Designing a nanobody against a halobacterial DUF7124 protein

An arginine projecting from a helix of the target sat in the middle of the modelled site, paired with two acidic side chains of the starting nanobody. The target was a DUF7124 domain-containing protein from Halobacteria, possibly just one domain of it.

Target sequence: MTSETMTLAFELAALQRTREPQAVVVDARRWAQHVGLLSADPDAADVFSAEHLVRRDFQVRSTFLSLRRLSSRFQTERHVLVGDASEQPESLPQDGWEYLGLEDAATAAGWDLEDPETTSRTRWSRWSDRVSRTRK

Starting nanobody: EVQLLESGGGEVQPGGSLRLSCAASGFKISSNDMSWYRQAPGKQREWVSEILSNGSTLYAESVKGRFTISRDNAKNTLYLQMSSLRAEDTAVYYCAKPTDDWMMDDVDHWGQGTLVTVKP

Predicted structure:
């Protein structure tokens, strides 16, 4: 038996919280037939995708109309939005869409998240330690 | 030159029906997504319905089951059949041609609008 087919949409804000956005999207493609971005700011999504080498099957606004257009064009059995907030947005269509908070998704999939409480200097220090310890 | 001309608006009693038409010129509606929007007094313009170039139809939740979007490609005309009309459906209705990039939520061209008034 095959699992249900899925279209997975990441809010840009959610992907921006992942440590390695490219790896997250690559991993998501192992179990979702279509993977893409939702963003209120298309230019910001373009810059992010170029910077992190994220391949997108689609990029749409986070509006009811855009999500309905998306589910009509990608007719998989499930449509899942992975978002930064714990609660689904008001724009999410009531039928045909599921919401998953980024922290729950990351826990289930094993994705590493950025530490939002970490100061910028602390993050830099951890990077340096990891590079030194894993060089050989 | 792209033009969109709405017609069919008017006054109707609650529970009544109207059919709006939008005659398009300068492009083929069969090759484009086409939309209806409306703007009630004192409110922002809101999306109502859309027919995709592949024939799929989409509806705002507030009109689903009451409104039917359709087109006649030979006449290059878009329609909105409205039934079970309510006072809150009172608005100017606009025909719209969205941008070619369906992923962008933008409109290339608007019609002038046709007024629908549902008597209280």
């Amino acid at each position: 038996m095959t699992s249900e087919t899925m279209t997975l949409a990441f809010e840009l804000a959610a992907l921006q919280r992942t440590r390695e956005p490219q790896a997250v999207v690559v991993d998501a493609r192992r179990w979702a037939q279509h993977v893409g971005l939702l963003s209120a700011d298309p230019d910001a999504a373009d810059v992010f995708s170029a910077e992190h080498l994220v391949r997108r099957d689609f990029q749409v606004r986070s509006t009811f109309l855009s999500l309905r257009r998306l589910s009509s064009r990608f007719q998989t059995e499930r449509h899942v939005l992975v978002g930064d907030a714990s609660e689904q947005p008001e724009s999410l269509p009531q039928d045909g869409w599921e919401y998953l908070g980024l922290e729950d998704a990351a826990t289930a999939a094993g994705w590493d998240l950025e530490d939002p409480e970490t100061t910028s200097r602390t993050r830099w220090s951890r990077w340096s330690d990891r590079v030194s310890r894993t060089r050989k | 030159e792209v033009q969109l001309l709405e017609s069919g608006g008017g006054e109707v009693q609650p529970g009544g029906s109207l059919r709006l038409s939008c005659a398009a010129s300068g492009f083929k509606i069969s090759s484009n997504d086409m939309s209806w929007y409306r703007q009630a007094p004192g409110k922002q313009r809101e999306w109502v319905s859309e027919i995709l170039s592949n024939g799929s139809t989409l509806y705002a939740e507030s009109v689903k089951g009451r409104f039917t979007i359709s087109r006649d490609n030979a006449k290059n005309t878009l329609y909105l059949q409205m039934s079970s009309l309510r006072a809150e459906d009172t608005a100017v209705y606009y025909c719209a041609k969205p941008t070619d990039d369906w992923m962008m939520d933008d409109v290339d061209h608007w019609g002038q609008g046709t007024l629908v008034t549902v008597k209280p």

All structures and binding effects described here were computed, and only experiments could confirm them. Residues are numbered sequentially along each chain, without an antibody numbering scheme.

That arginine was target Arg69, and its partners were binder Glu50 and Asp105. Nearby, binder Asp33 formed a salt bridge with target Arg73, while Trp47 of the nanobody framework rested on target Phe64 and Leu65. The third binding loop, CDR3, reached the target strand running from Phe58 to Val60. This design was the first baseline, the running best against which each step was judged.

Step 1. Mutating binder Met103 to Asp in CDR3 was expected to leave affinity about the same. The methionine had lain along target Phe58, Gln59 and Val60, whereas the shorter, charged aspartate only grazed Gln59. The pose shifted, taking binder Trp102 off target Arg69 and onto Arg56, and bringing binder Leu52 against target Ser72. Gains and losses may have cancelled, and the mutation was not kept.

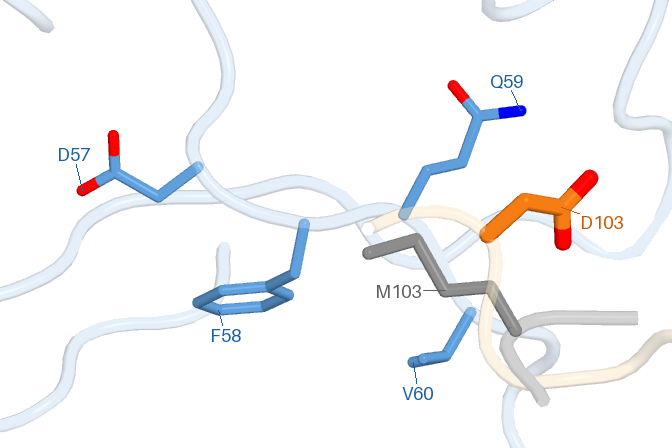
Binder Met103 (gray) to Asp (orange), with target Asp57, Phe58, Gln59 and Val60 in blue. Only one of the repeated predictions is pictured each time, with dashes for its possible hydrogen bonds; the description keeps to bonds found in a majority of the models.

Step 2. Two CDR3 mutations, Trp102 to Gly and Asp105 to Lys, were together expected to reduce affinity and were discarded. The variant could not be placed reliably, leaving only the old contacts to interpret. Glycine removed a ring that had covered target Val60, Arg69, Leu70 and Arg73, and lysine put a positive charge where an acid had paired with Arg69. Either could have caused the loss.

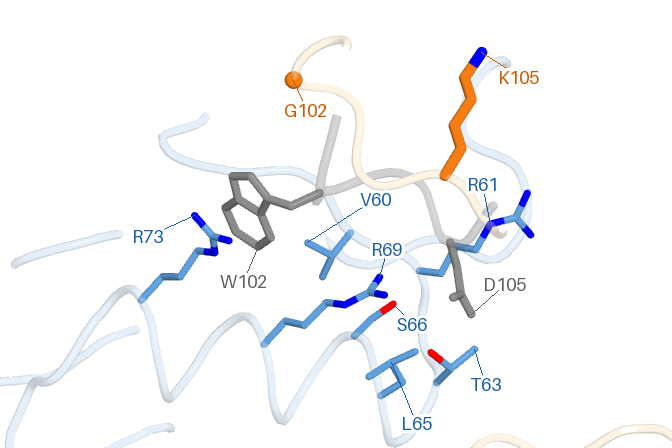
Binder Trp102 to Gly and Asp105 to Lys, laid onto the earlier pose beside target Val60, Arg61, Arg69 and Arg73.

Step 3. In CDR2, Leu52 to Phe was expected to enhance affinity, and it entered the baseline. Leucine had only skimmed the target helix, but the broader ring lay against Arg68, Arg69 and Ser72. Aromatic faces suit arginine side chains, which may explain the gain. The pose also moved, so that binder Ser35 and Tyr37 both hydrogen-bonded to target Arg69. In exchange, binder Trp102 lost its backbone bond to that arginine, and binder Met103 left target Val60.

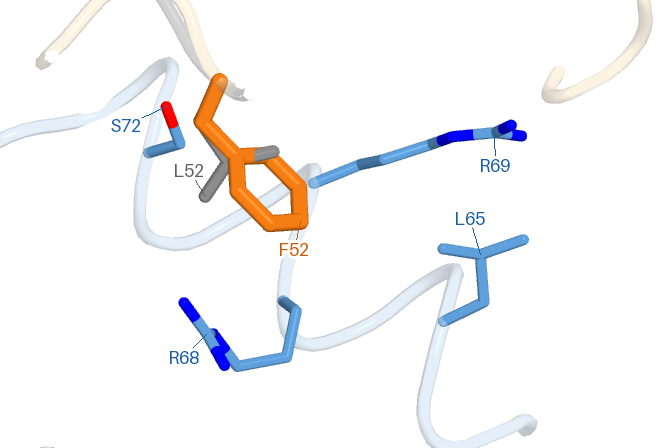
Binder Leu52 to Phe near target Leu65, Arg68, Arg69 and Ser72, with the old binder laid onto the new pose.

Step 4. This step combined Thr57 to Gly in CDR2 with Pro98 to Asp, Thr99 to Tyr and Asp105 to Met in CDR3. The set was expected to reduce affinity sharply and was dropped. No dependable pose emerged. Binder Pro98 had rested on target Arg69, and binder Asp105 had by now paired with target Arg61. Losing the proline's rigidity or that salt bridge could have mattered, but the four effects were inseparable.

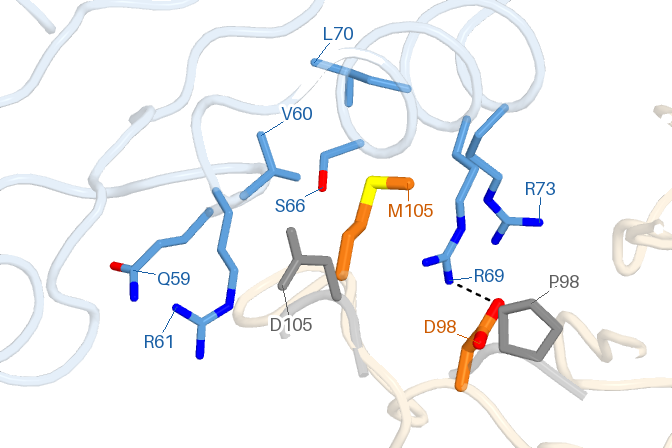
Binder Asp105 to Met and Pro98 to Asp, with target Arg61, Ser66, Arg69 and Arg73.

Step 5. Ser35 to Trp in CDR1, with Glu50 to Tyr, Asn54 to Gln and Leu58 to Tyr in CDR2, was expected to reduce affinity, so the baseline stood. Binder Ser35 and Glu50 had both made polar contacts with target Arg69, and binder Leu58 had leaned on target Phe64. Bulky rings may have crowded the space around the arginine, although the variant's placement was too uncertain to show this.

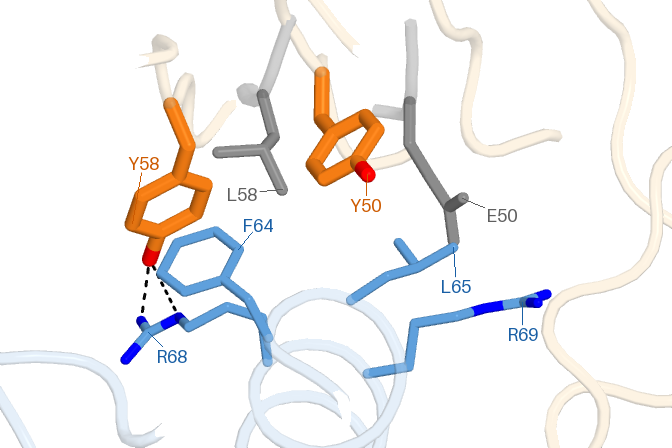
Binder Glu50 to Tyr and Leu58 to Tyr, with target Phe64, Leu65, Arg68 and Arg69.

Step 6. Next came Glu50 to Gly and Ser53 to Lys in CDR2, with Pro98 to Val and Thr99 to Asn in CDR3. A large reduction in affinity was expected, and none was retained. Binder Glu50 and Pro98 had both touched target Arg69, and the lysine added positive charge near an arginine-rich helix. Without a trustworthy pose, lost packing and charge repulsion remained only plausible explanations.

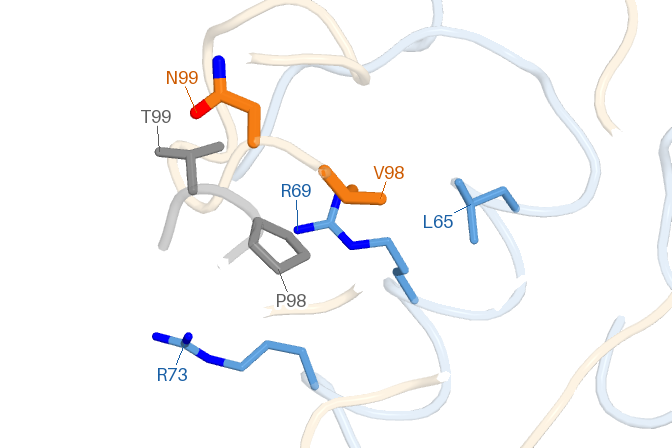
Binder Pro98 to Val and Thr99 to Asn, with target Leu65, Arg69 and Arg73.

Step 7. On its own, Glu50 to Met in CDR2 was expected to make little difference to affinity and was not adopted. Methionine gave up the salt bridge to target Arg69 but still lay against it, and it also reached Leu65. As the pose shifted, binder Ser35 and Tyr37 released the arginine, while binder Asp33 and the backbones of Thr99 and Met104 took it up. The acid at position 50 thus appeared replaceable when other polar groups could compensate.

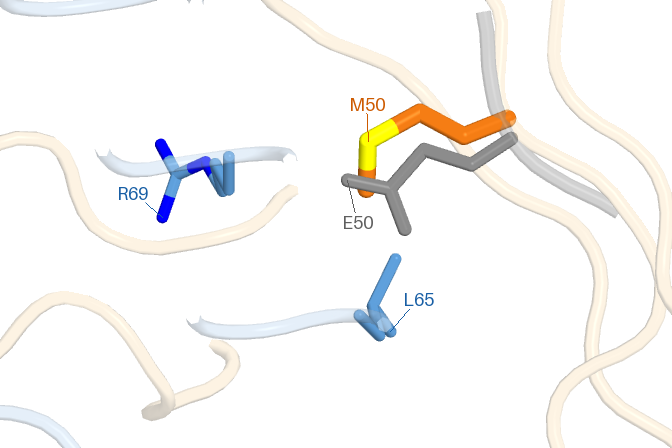
Binder Glu50 to Met beside target Leu65 and Arg69.

Step 8. With Asn54 to Ser in CDR2, expected affinity was essentially unchanged, and the baseline remained. The asparagine had merely brushed target Ser72 and Gln75, and serine made no lasting contact. There was apparently little to lose at this edge of the interface.

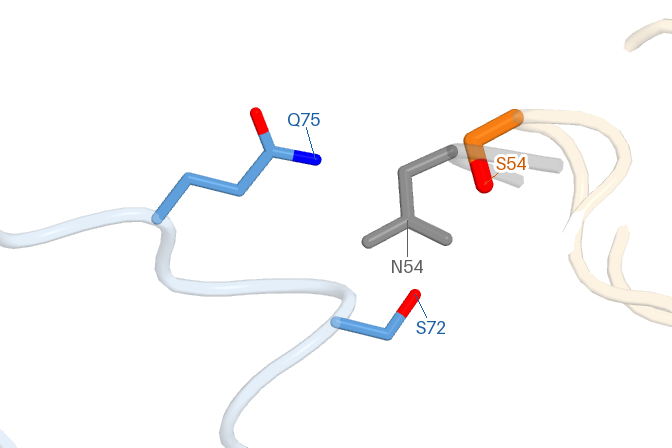
Binder Asn54 to Ser, with target Ser72 and Gln75.

Step 9. Ser35 to Gly in CDR1 was expected neither to enhance nor to reduce affinity appreciably, and serine stayed. Removing the hydroxyl cost a hydrogen bond to target Arg69, while binder Glu50 gained contact with target Leu65. The bond was probably dispensable because the arginine had several other partners.

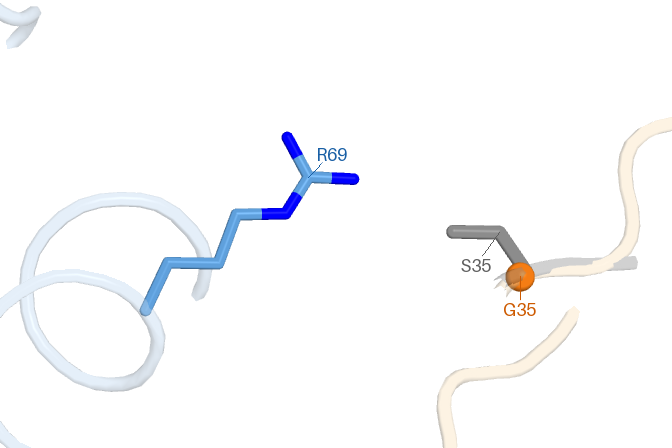
Binder Ser35 to Gly, with target Arg69.

Step 10. Met103 to Asp in CDR3, now made alongside Phe52, was expected to enhance affinity and was carried forward. Methionine had covered target Arg56, Phe58 and Gln59, while aspartate again hardly reached Gln59. The new contacts arose elsewhere: binder Glu50 and Leu58 closed on target Leu65, and the backbone of binder Asp101 bonded to target Arg73. An acid may also have suited this basic surface, though the aspartate's own contacts did not explain the gain. The contrast with step 1 suggested that its value depended on the pose adopted with Phe52.

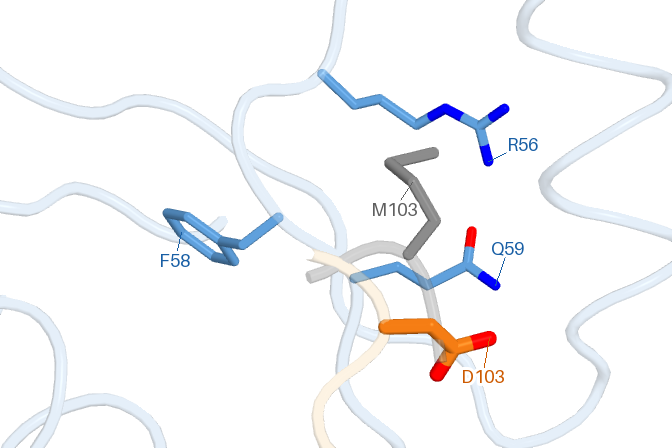
Binder Met103 to Asp, with target Arg56, Phe58 and Gln59.

Step 11. The CDR3 pair Asp101 to Gly and Met104 to Leu was expected to enhance affinity, giving a new baseline. Position 101 kept its backbone bond to target Arg73. Like methionine, leucine bonded backbone to backbone with target Gln59 and nestled among Val60, Leu70 and Arg73, but it traded packing against Phe74 for Arg69. The less flexible leucine may have fitted this greasy patch more readily, or glycine may have eased the loop's turn. Neither was tested alone.

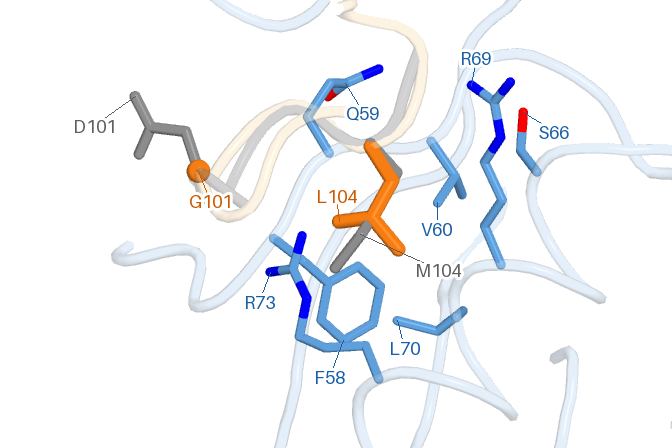
Binder Met104 to Leu and Asp101 to Gly, with target Gln59, Val60, Arg69, Leu70 and Arg73.

Step 12. Pro98 to Arg, Thr99 to Ala, Trp102 to Ile and Asp106 to Pro, all in CDR3, were expected to reduce affinity and were set aside. The new arginine placed a like charge beside target Arg69, which lost its hydrogen bonds to binder Ser35 and Tyr37. Position 99 lost its backbone bond to target Arg73, and position 106 its salt bridge to target Arg61. Isoleucine preserved the backbone pairing with target Gln59. Repulsion at Arg69 was a reasonable suspect, though not an isolated cause.

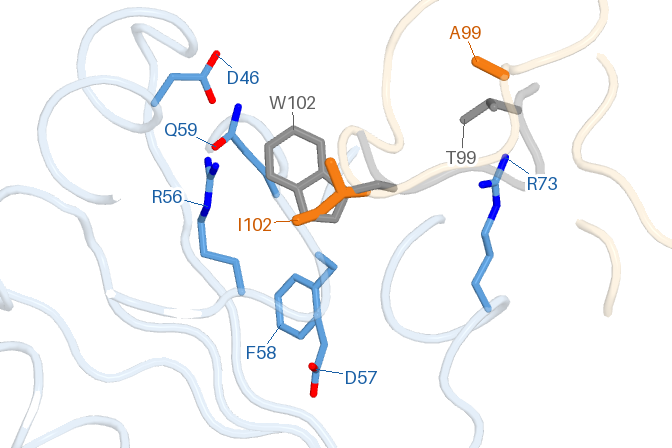
Binder Trp102 to Ile and Thr99 to Ala, with target Arg56, Asp57, Phe58, Gln59 and Arg73.

Step 13. For Ser56 to Ala in CDR2, no real change in affinity was expected, and the baseline held. Serine had hydrogen-bonded to target Arg68, whereas alanine had no persistent contact. Bonds at the rim of an interface compete with water, which may be why this one counted for little.

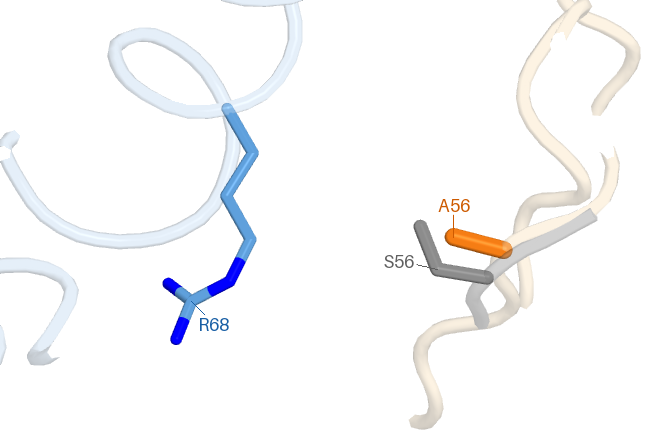
Binder Ser56 to Ala, with target Arg68.

Step 14. Together, Glu50 to Gln in CDR2 and Pro98 to Trp in CDR3 were expected to reduce affinity greatly, and both were rejected. Each new side chain still touched target Arg69, but the arginine lost its salt bridge to position 50 and its bonds to binder Ser35 and Tyr37, turning instead to binder Asp33. A similar exchange had been tolerated in step 7, which cast suspicion on the bulky tryptophan without clearing the glutamine.

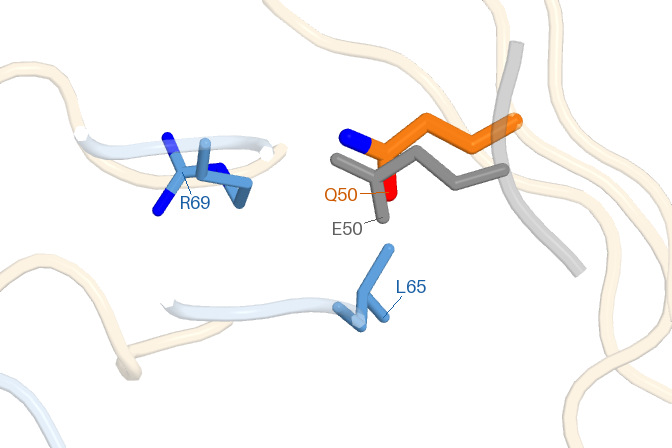
Binder Glu50 to Gln beside target Leu65 and Arg69.

Step 15. Ser31 to Arg in CDR1, Ser56 to Ala in CDR2, and Trp102 to Ile and Asp108 to Ser in CDR3 were jointly expected to enhance affinity, and all joined the baseline. Positions 31 and 108 had no stable target contact before or after, and Ala56 alone had been neutral. Isoleucine lost the tryptophan's hydrogen bond to the backbone of target Arg56, but lay along Arg56, Asp57 and Phe58 and stayed paired with Gln59. Binder Asp103 gained a hydrogen bond to target Gln59, and binder Leu104 reached target Phe58 and Phe74, although binder Ser35 and Pro98 came away from target Arg69. A smaller residue at 102 may have let the loop settle against the strand, but the credit belonged to the whole set.

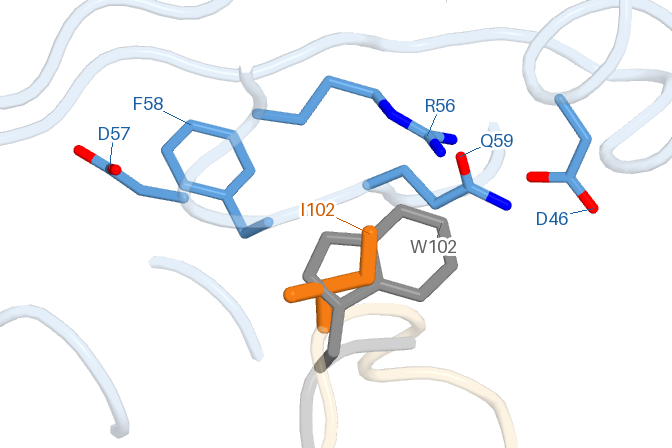
Binder Trp102 to Ile, with target Asp46, Arg56, Asp57, Phe58 and Gln59.

Step 16. Asp106 to Gln in CDR3 left expected affinity about level and was not kept. By this stage the aspartate made only glancing contact with target Arg61, so there was probably little to forfeit. Glutamine found no regular partner, and binder Asp103 lost its contacts with target Gln59 at no evident cost.

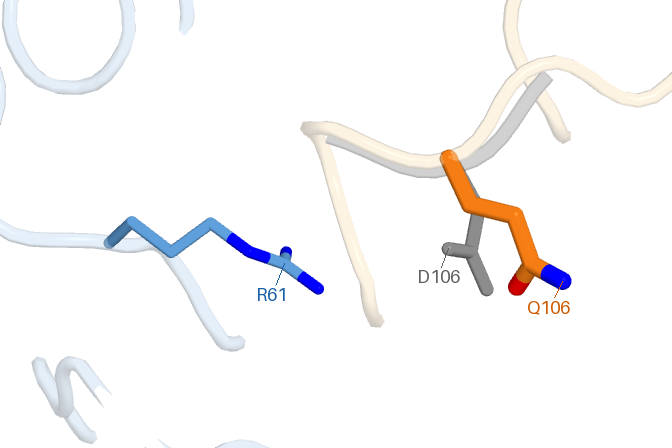
Binder Asp106 to Gln, with target Arg61.

The best design overall came from step 15, with a confidently modelled interface and an expected affinity far above that of the start. It carried Arg31, Phe52, Ala56, Gly101, Ile102, Asp103, Leu104 and Ser108.

Final nanobody: EVQLLESGGGEVQPGGSLRLSCAASGFKISRNDMSWYRQAPGKQREWVSEIFSNGATLYAESVKGRFTISRDNAKNTLYLQMSSLRAEDTAVYYCAKPTDGIDLDDVSHWGQGTLVTVKP

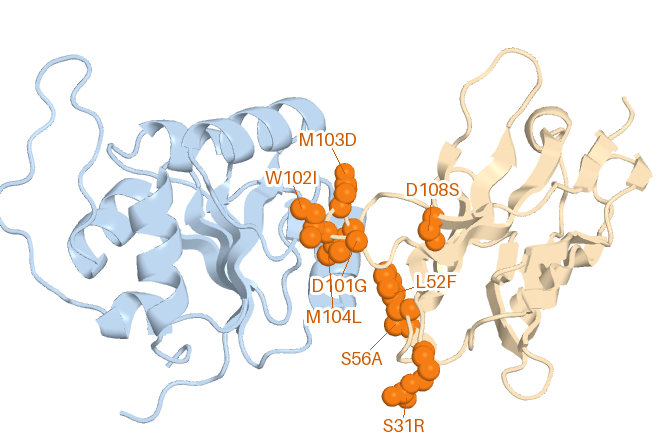
The final complex, with the target in pale blue, the binder in pale orange and the side chains that differ from the start as orange spheres.

Taken together, the predictions favored a binder that surrounded target Arg69 with polar partners, here binder Tyr37, Glu50 and Asp105, the last also bridging to target Arg61. Along the same helix, they favored an aromatic ring at binder position 52 and retained hydrophobic cover for target Phe64 and Leu65 from binder Trp47 and Leu58. In CDR3, the preferred arrangement paired the backbones of positions 102 and 104 with target Gln59. It had aliphatic side chains at both, a small acid between them, and Leu104 seated among target Phe58, Val60, Leu70 and Phe74.

Single mutations at binder positions 35, 54, 56 and 106 made little predicted difference. The combinations to avoid were those that put bulky rings at 35, 50 or 98, brought positive charge close to target Arg69, or replaced binder Pro98 or Asp105, although none of those mutations was examined alone.